# Design review: a minibinder for an Alcanivorax ImmA/IrrE family metallo-endopeptidase

Target sequence: MDPAIKQYIGLQARQLHGQIWSQRERLFPNGDWTPTQLCDPRIACEVLDISYEELPYIDSRFARADEGKVLAGLIDRQAGRIVVSDALPDPVMRFTAAHEVGHWCLHPGHILHRDMPVSGSDVPSLRSEIEQQADYFAACFLMPKKSIIKAFQNRFRVQLPLHFTDVLAYWLSPNDADSLISAPQSSLAREKALAQCTGLTSQRFQSLADEFKVSVGAMALRIRELGLVSWP

Starting binder, 77 residues: MIYFFLLKNSKKKGTAIITIFDENGKLLQELFFNQLMSKKELKEFAKWYAIYILDTDDDDDDIDDDDIEFRFKFEDD

Predicted structure:
Amino acid sequence: MDPAIKQYIGLQARQLHGQIWSQRERLFPNGDWTPTQLCDPRIACEVLDISYEELPYIDSRFARADEGKVLAGLIDRQAGRIVVSDALPDPVMRFTAAHEVGHWCLHPGHILHRDMPVSGSDVPSLRSEIEQQADYFAACFLMPKKSIIKAFQNRFRVQLPLHFTDVLAYWLSPNDADSLISAPQSSLAREKALAQCTGLTSQRFQSLADEFKVSVGAMALRIRELGLVSWP
Amino acid sequence: MIYFFLLKNSKKKGTAIITIFDENGKLLQELFFNQLMSKKELKEFAKWYAIYILDTDDDDDDIDDDDIEFRFKFEDD
């Protein structure tokens, strides 16, 4: 994807963060919001005046092309609504919802659009440019760069980038450290281990993936994309 | 690190624009709101936005939250 397009998409996601913040007193009347609560696609829908629904299935009249594929998301601009399947794991529902919000913000010409599950961990090799843009919007919206860096450094207590040593591999996966040590650079294995890590030495913490309510794969890809880890 | 936050309210349109610069005058972001924003709100926004949301290509190093300073300018149309 063109770097200028990535910058534009990032600006659009941060514009939405600002709009949510500006309505925080209405959205959280008890003042009980946290910085990460403002990255919620359900709240984004409320700010954008989009009807957001979670349903057990999406109308089968829109399910065609591939046999057995399950629709996971729908944007309907004429009706002003987004629908997400509640048959998906919560992190996939969140990413799918943020992906549809991305279409709303970036793609006004897409009046009715249907999506398969969007985990945020998929390689973009078969996805159209429009789908790649919505994926990147979702990543930027759910996982803002500064928030990720702050959360990452609070857990691992390192200057960036984190240098992935053999000792760290042992701490992250004591029964399978060799697979992390020998993983090729094309693999996300090390980033996945960091994304799902719930403790290091004597400290215990919520994993990055759980804190930001995304899949391990989505957080791993974001860690790679932000350049937070270097390979020996 | 010093960030400059410029607020421009348009009472005629009922809108606000926040423009953000780094200490070298580089434009970092421009934000549009369908509502007016008070001076107090801008100061609270800046504290949150600079720590958690604002993205800069050159500022990925370990910046202590206590080392962030703000400057504010307010304009009407």

The site on this endopeptidase had two adjoining parts. One ran along the target helix from L11 to R24 and took in W33, P35 and L38. The other centred on target lysines K145, K146 and K150 and extended toward Q159. The starting binder met them with its third strand, its helix and its loops, one of them rich in aspartate. Every structure and verdict on binding here came from computation, and none from experiment.

## Round 1: F32→T + Q35→S + E41→L + T56→W

Binder F32 hydrogen-bonded through its backbone to target Q15, and binder Q35 bonded to the backbone of target S22. The binder's E41 and T56 only grazed target W21 and K145, respectively.

The variant was a far poorer predicted binder than the start and was dropped. It could not be placed reliably on the target, so the cause remained unclear.

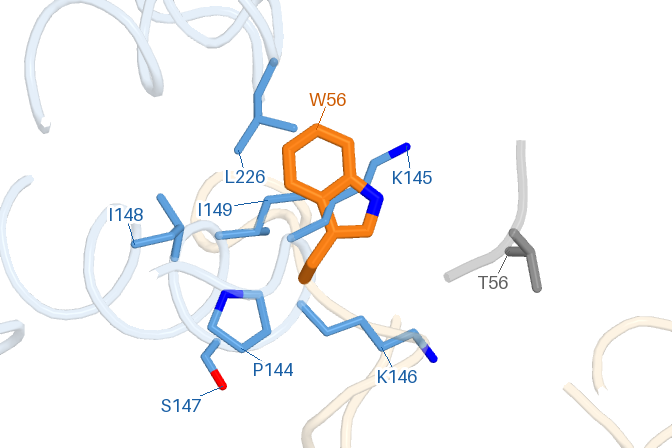
T56→W laid onto the earlier pose near target K145, K146 and I149, with the old side chain gray, the new one orange and target residues blue. Each close-up shows one of several predicted models, with close polar atoms joined by dashes; the text goes by what most predictions agree on, which may be fewer bonds.

## Round 2: D62→N

In the binder's acidic loop, D62 hydrogen-bonded to target Q153 and rested against Q159.

The mutation was predicted to improve binding, and the variant became the current lead. Asparagine kept those contacts, packed against target L160 and added hydrogen bonds to Q159 and the L160 backbone. Binder D59 and D61 gained salt bridges to target K146 and K145. Unlike a carboxylate, an amide can donate hydrogen bonds, which probably suited this target loop.

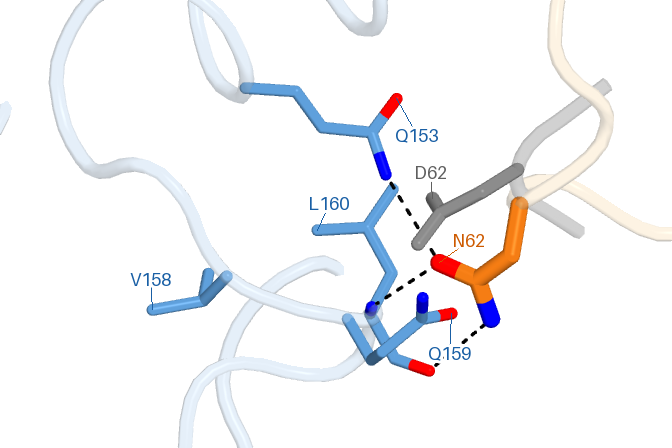
D62→N beside target Q153, V158, Q159 and L160.

## Round 3: M37→F + I51→T + Y52→F + D57→G

In the binder's loops, M37 brushed target W21 and D57 had no steady partner. On its helix, I51 and Y52 lay against target K150, with Y52 also touching target P35 and bonding through its backbone to S147.

This set was superior by the score and was carried forward. Binder F37 packed against target W21 and S22, the G57 backbone bonded to target K145, and T51 and F52 preserved their predecessors' contacts. The added packing and backbone bond may have outweighed the loss of binder D59's salt bridge, but no mutation was isolated.

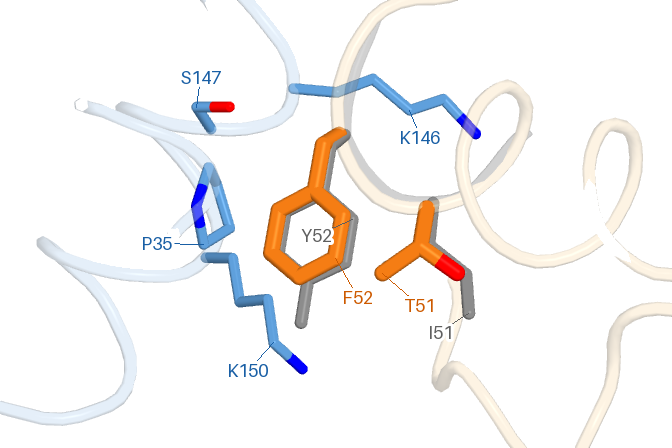
Y52→F and I51→T with target P35, K146, S147 and K150.

## Round 4: Y49→F + D61→Y

Binder helix residue Y49 hydrogen-bonded to the backbone of target R14. Loop residue D61 formed a salt bridge with target K145 and touched I149.

The pair brought a predicted gain and joined the current lead. Binder Y61 settled among target K145, I149, L160 and L228 and bonded to the L226 backbone, while binder D60 took up a salt bridge with K145. F49 scarcely reached target R14. Covering a hydrophobic patch with tyrosine was a plausible explanation, though the two mutations were never separated.

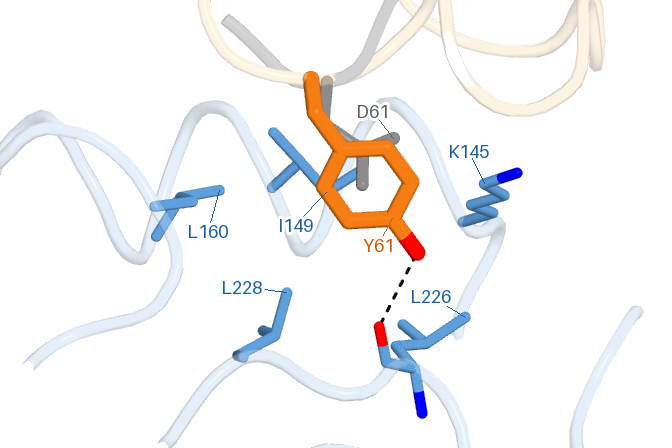
D61→Y among target K145, I149, L160, L226 and L228.

## Round 5: F45→Y + W48→Y

On the binder helix, F45 covered target G18 and W21, and W48 nestled among target H17, G18, W21, W33 and L38.

A large predicted loss followed, leaving the current lead in place. Y45 retained the old contacts, but Y48 lost target H17, G18 and W33 while picking up P35. The smaller ring may have filled the space poorly, and a hydroxyl at binder position 45 may also have been costly to bury.

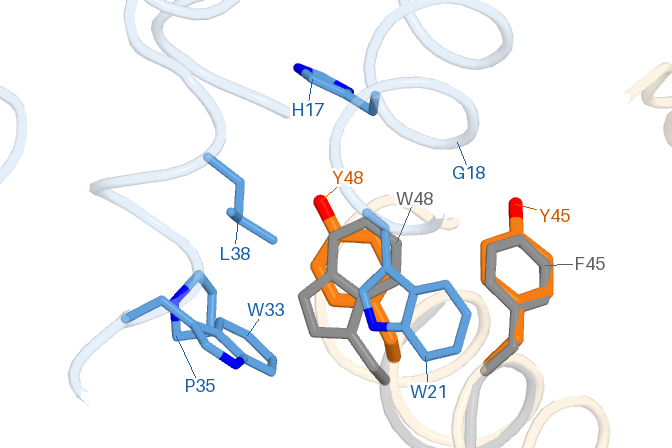
W48→Y and F45→Y with target H17, G18, W21, W33, P35 and L38.

## Round 6: F45→N + F49→M + A50→V + T51→A

All four positions lay on the binder helix. F45 contacted target G18 and W21, F49 skimmed target R14, the A50 backbone bonded to target K146, and T51 leaned on target K150.

By the score, the variant was far inferior to the current lead. N45 bonded to target R24 but left G18, and A51 no longer reached target K150. Although M49 met target W21 and V50 kept its backbone bond, binder E44 lost its hold on target W21 and R24. Disrupted helix packing was a likely cause.

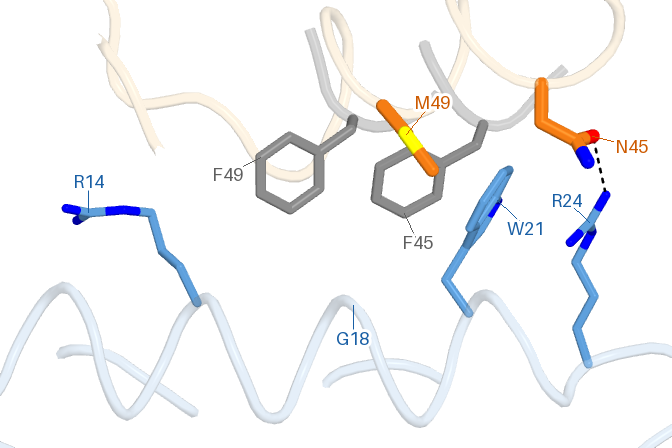
F45→N and F49→M near target R14, G18, W21 and R24.

## Round 7: T51→V

Binder T51 sat on the helix against target K150.

Predicted binding was essentially unchanged, and threonine stayed. Valine, similar in shape, made the same contact, and binder Y3 gained a hydrogen bond to target K146. The threonine hydroxyl seemed to matter little.

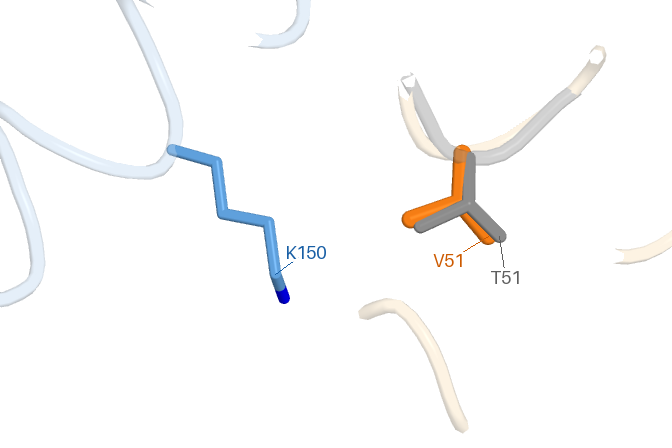
T51→V beside target K150.

## Round 8: F52→N

Binder F52 touched target P35, and its backbone hydrogen-bonded to target S147.

The score was about level with the current lead, which was retained. Asparagine gave up P35, kept the backbone bonds and added a hydrogen bond to target K150. Either the backbone did most of the work here, or new polar contacts offset the missing ring.

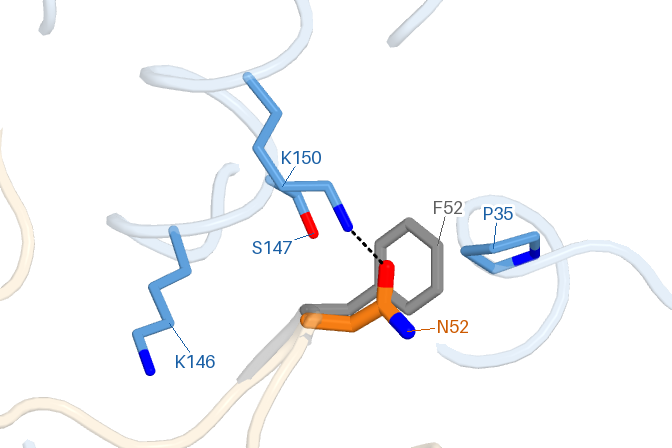
F52→N with target P35, K146, S147 and K150.

## Round 9: E30→D + E44→N + F45→D + Y61→F

Binder E30, on the third strand, grazed target Q15. E44 touched target W21 and paired with R24, F45 covered target G18 and W21, and Y61 occupied the patch around target I149.

Together the mutations were predicted to impair binding severely, and none was kept. No dependable pose emerged. Placing a charge on the nonpolar surface under F45 was one possible cause.

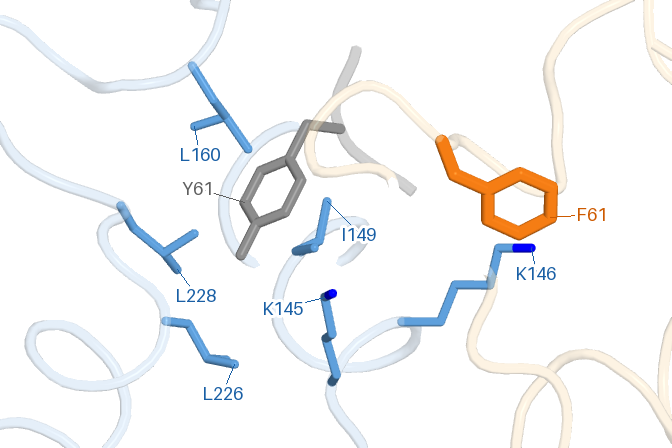
Y61→F laid onto the earlier pose near target I149, L160, L226 and L228.

## Round 10: L31→Y + F45→E + D60→V + Y61→K

Binder strand residue L31 lay against target Q15, and F45 against target G18 and W21. D60 formed salt bridges with target K145 and K146, while Y61 covered the patch around target I149.

This was a much poorer predicted binder than the current lead, and its placement was uncertain. Exchanging aromatic rings for charges and removing an acid beside the target lysines could each have contributed.

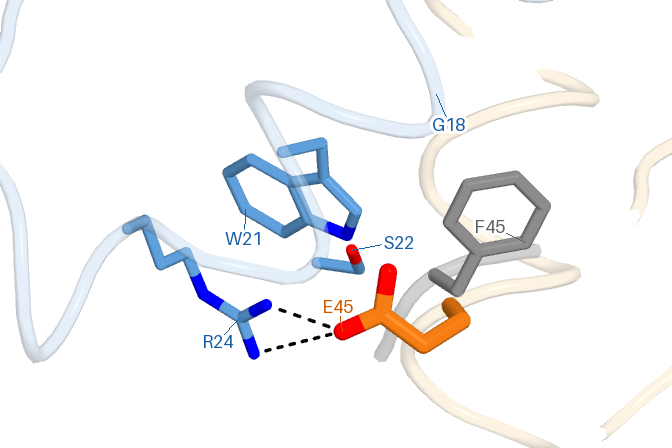
F45→E with target G18, W21, S22 and R24.

## Round 11: W48→A

The indole of binder W48 spanned target H17, G18, W21, W33 and L38.

Removing it caused a large predicted loss, so tryptophan stayed. Alanine reached only target W21, and binder F45, A50 and T51 also lost contacts. This single mutation suggested that the large ring both filled its own site and helped seat the surrounding helix.

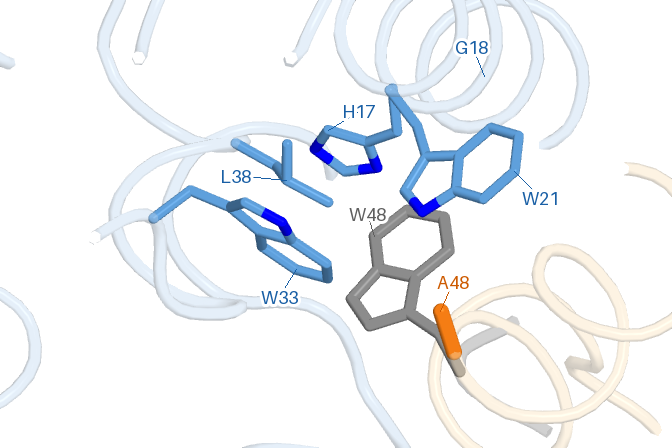
W48→A among target H17, G18, W21, W33 and L38.

## Round 12: Y3→E + L31→I + Q35→R + E41→D

Binder L31 rested on target Q15, and loop residue Q35 packed and hydrogen-bonded at target S22. Y3, on the first strand, just reached target K146, as E41 did target W21 and R24.

The combination scored as far inferior and was set aside. I31 made only glancing contacts, R35 kept just the bond to the target S22 backbone, E3 had no steady partner and D41 remained peripheral. Binder D55 also lost target R14, so a general loosening along the target helix may have been responsible.

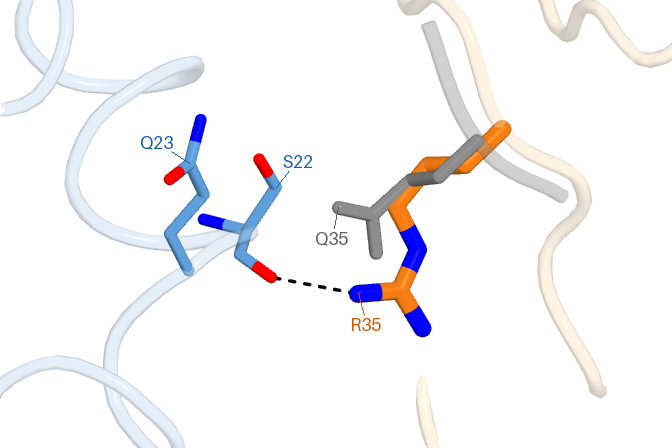
Q35→R beside target S22 and Q23.

## Round 13: E30→W + W48→Y

Binder E30 lightly touched target Q15, whereas W48 packed among target H17, G18, W21, W33 and L38.

Predicted binding fell far below that of the current lead. W30 remained marginal, and Y48 again missed target H17 and G18. Together with rounds 5 and 11, this pointed to a need for the full indole, although an effect of W30 could not be excluded.

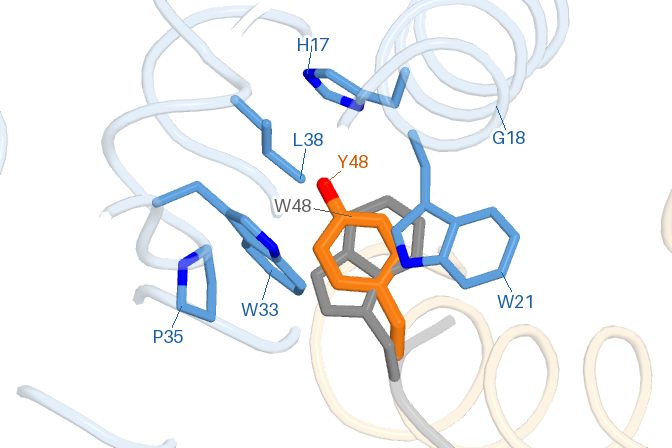
W48→Y with target H17, G18, W21, W33, P35 and L38.

## Round 14: F32→I + D55→S

Binder F32 bonded through its backbone to target Q15. Just past the helix, D55 formed salt bridges with target R14 and K145.

The pair was predicted to impair binding and was not adopted. I32 preserved the backbone bond, but S55 merely rested against target K145, and binder D60 lost its bridge to target K146. Reduced charge pairing was the likeliest explanation.

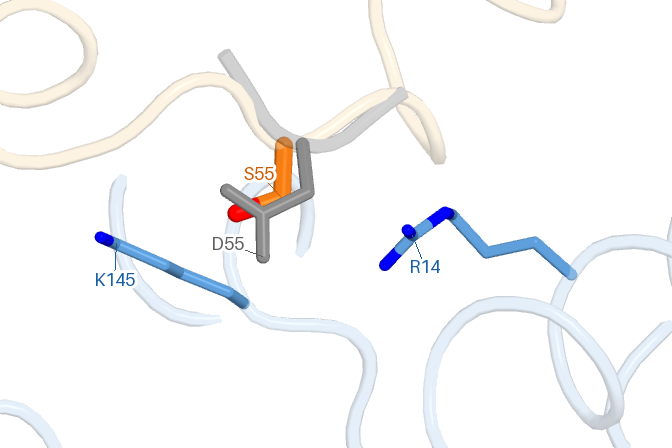
D55→S with target R14 and K145.

## Round 15: Y3→E + L28→Y + F32→Y + Y61→L

On the binder's strands, Y3 and L28 brushed target K146 and L11, and the F32 backbone bonded to target Q15. Y61 lay among target K145, I149, L160 and L228 and bonded to the L226 backbone.

The predicted loss was large, and the current lead stood. Leucine could not supply tyrosine's ring or hydroxyl, but without a trustworthy pose the loss could not be traced to any one mutation.

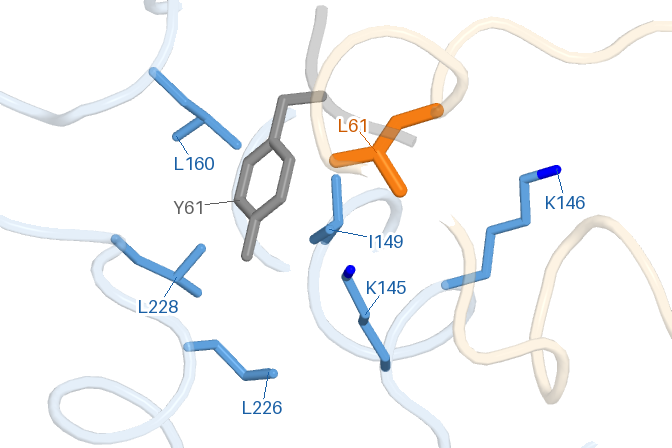
Y61→L laid onto the earlier pose near target K145, I149, L160, L226 and L228.

## Round 16: F33→Y + T51→E + L54→Y + D55→E

Binder strand residue F33 covered target G18, Q19 and S22, and T51 touched target K150. In the loop, L54 skimmed target R14 and K146, and D55 paired with target R14 and K145.

The variant was far inferior by the score and was discarded. Y33 lost target S22, E51 and Y54 made only faint contact, and binder A50 lost its bond to target K146. E55 formed salt bridges with target R14 and R222, which apparently did not compensate.

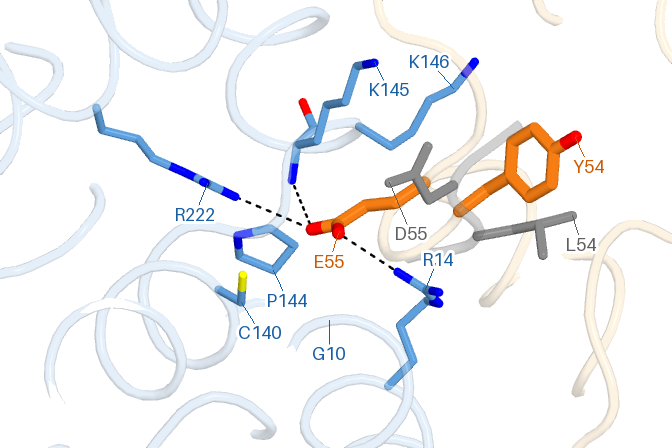
D55→E and L54→Y near target R14, K145, K146 and R222.

## Round 17: D65→N

Binder loop residue D65 formed a salt bridge with target K150.

The mutation brought no clear predicted gain or loss and was not retained. N65 had no steady partner, and binder N62 lost some contacts, while binder L54 and I63 gained contacts with target K146 and Q153. The bridge appeared dispensable, perhaps because the loop could rearrange.

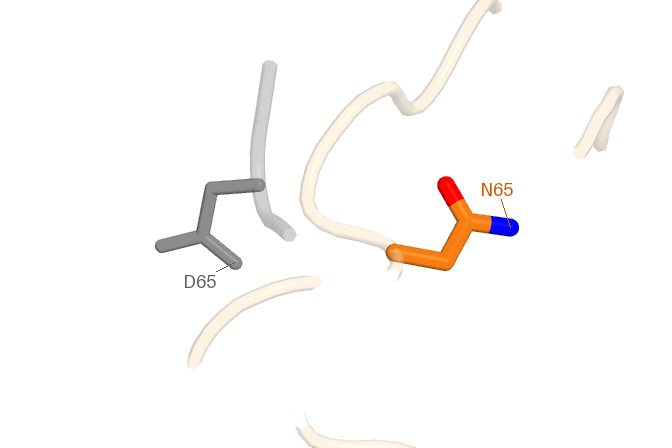
D65→N with the old binder laid onto the new pose and no target residue close enough to draw.

## The final design

The best design was the one from round 4, a far better predicted binder than the start, with a confidently modelled interface. It carried M37→F + Y49→F + I51→T + Y52→F + D57→G + D61→Y + D62→N.

Final sequence: MIYFFLLKNSKKKGTAIITIFDENGKLLQELFFNQLFSKKELKEFAKWFATFILDTGDDDYNIDDDDIEFRFKFEDD

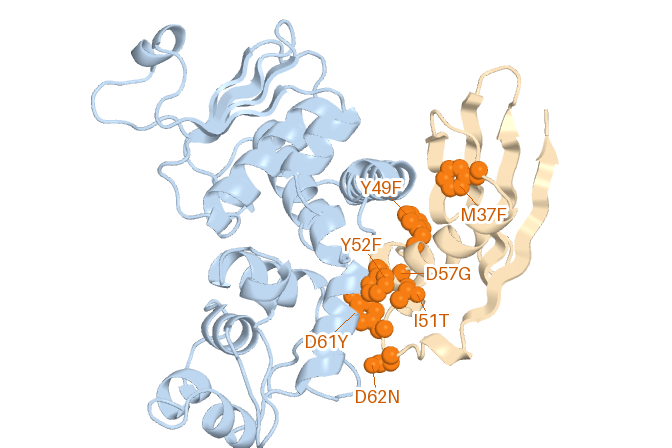
The final complex, with the target pale blue, the binder pale orange and side chains that differ from the start as orange spheres.

## What the predictions favored

Around target G18 and W21, the predictions favored aromatic packing from binder F33, F37, F45 and W48. The evidence was clearest for tryptophan at 48. Every variant with a more polar residue at 45 also fared much worse, though always alongside other mutations.

Near target R14, K145 and K146, they favored acids at binder positions 55 and 60, but charge did not suit the whole loop. Asparagine beat aspartate at 62, and the best design placed Y61 against target I149, L160 and L228. Support for binder positions 55, 60 and 61 came only from combined mutations.

Binder positions 51, 52 and 65 tolerated valine, asparagine and asparagine, respectively. Overall, the predictions favored preserving the backbone bonds to target Q15, K146 and S147, and argued against shrinking binder W48, making F45 polar, replacing Y61 or removing the charge of D55.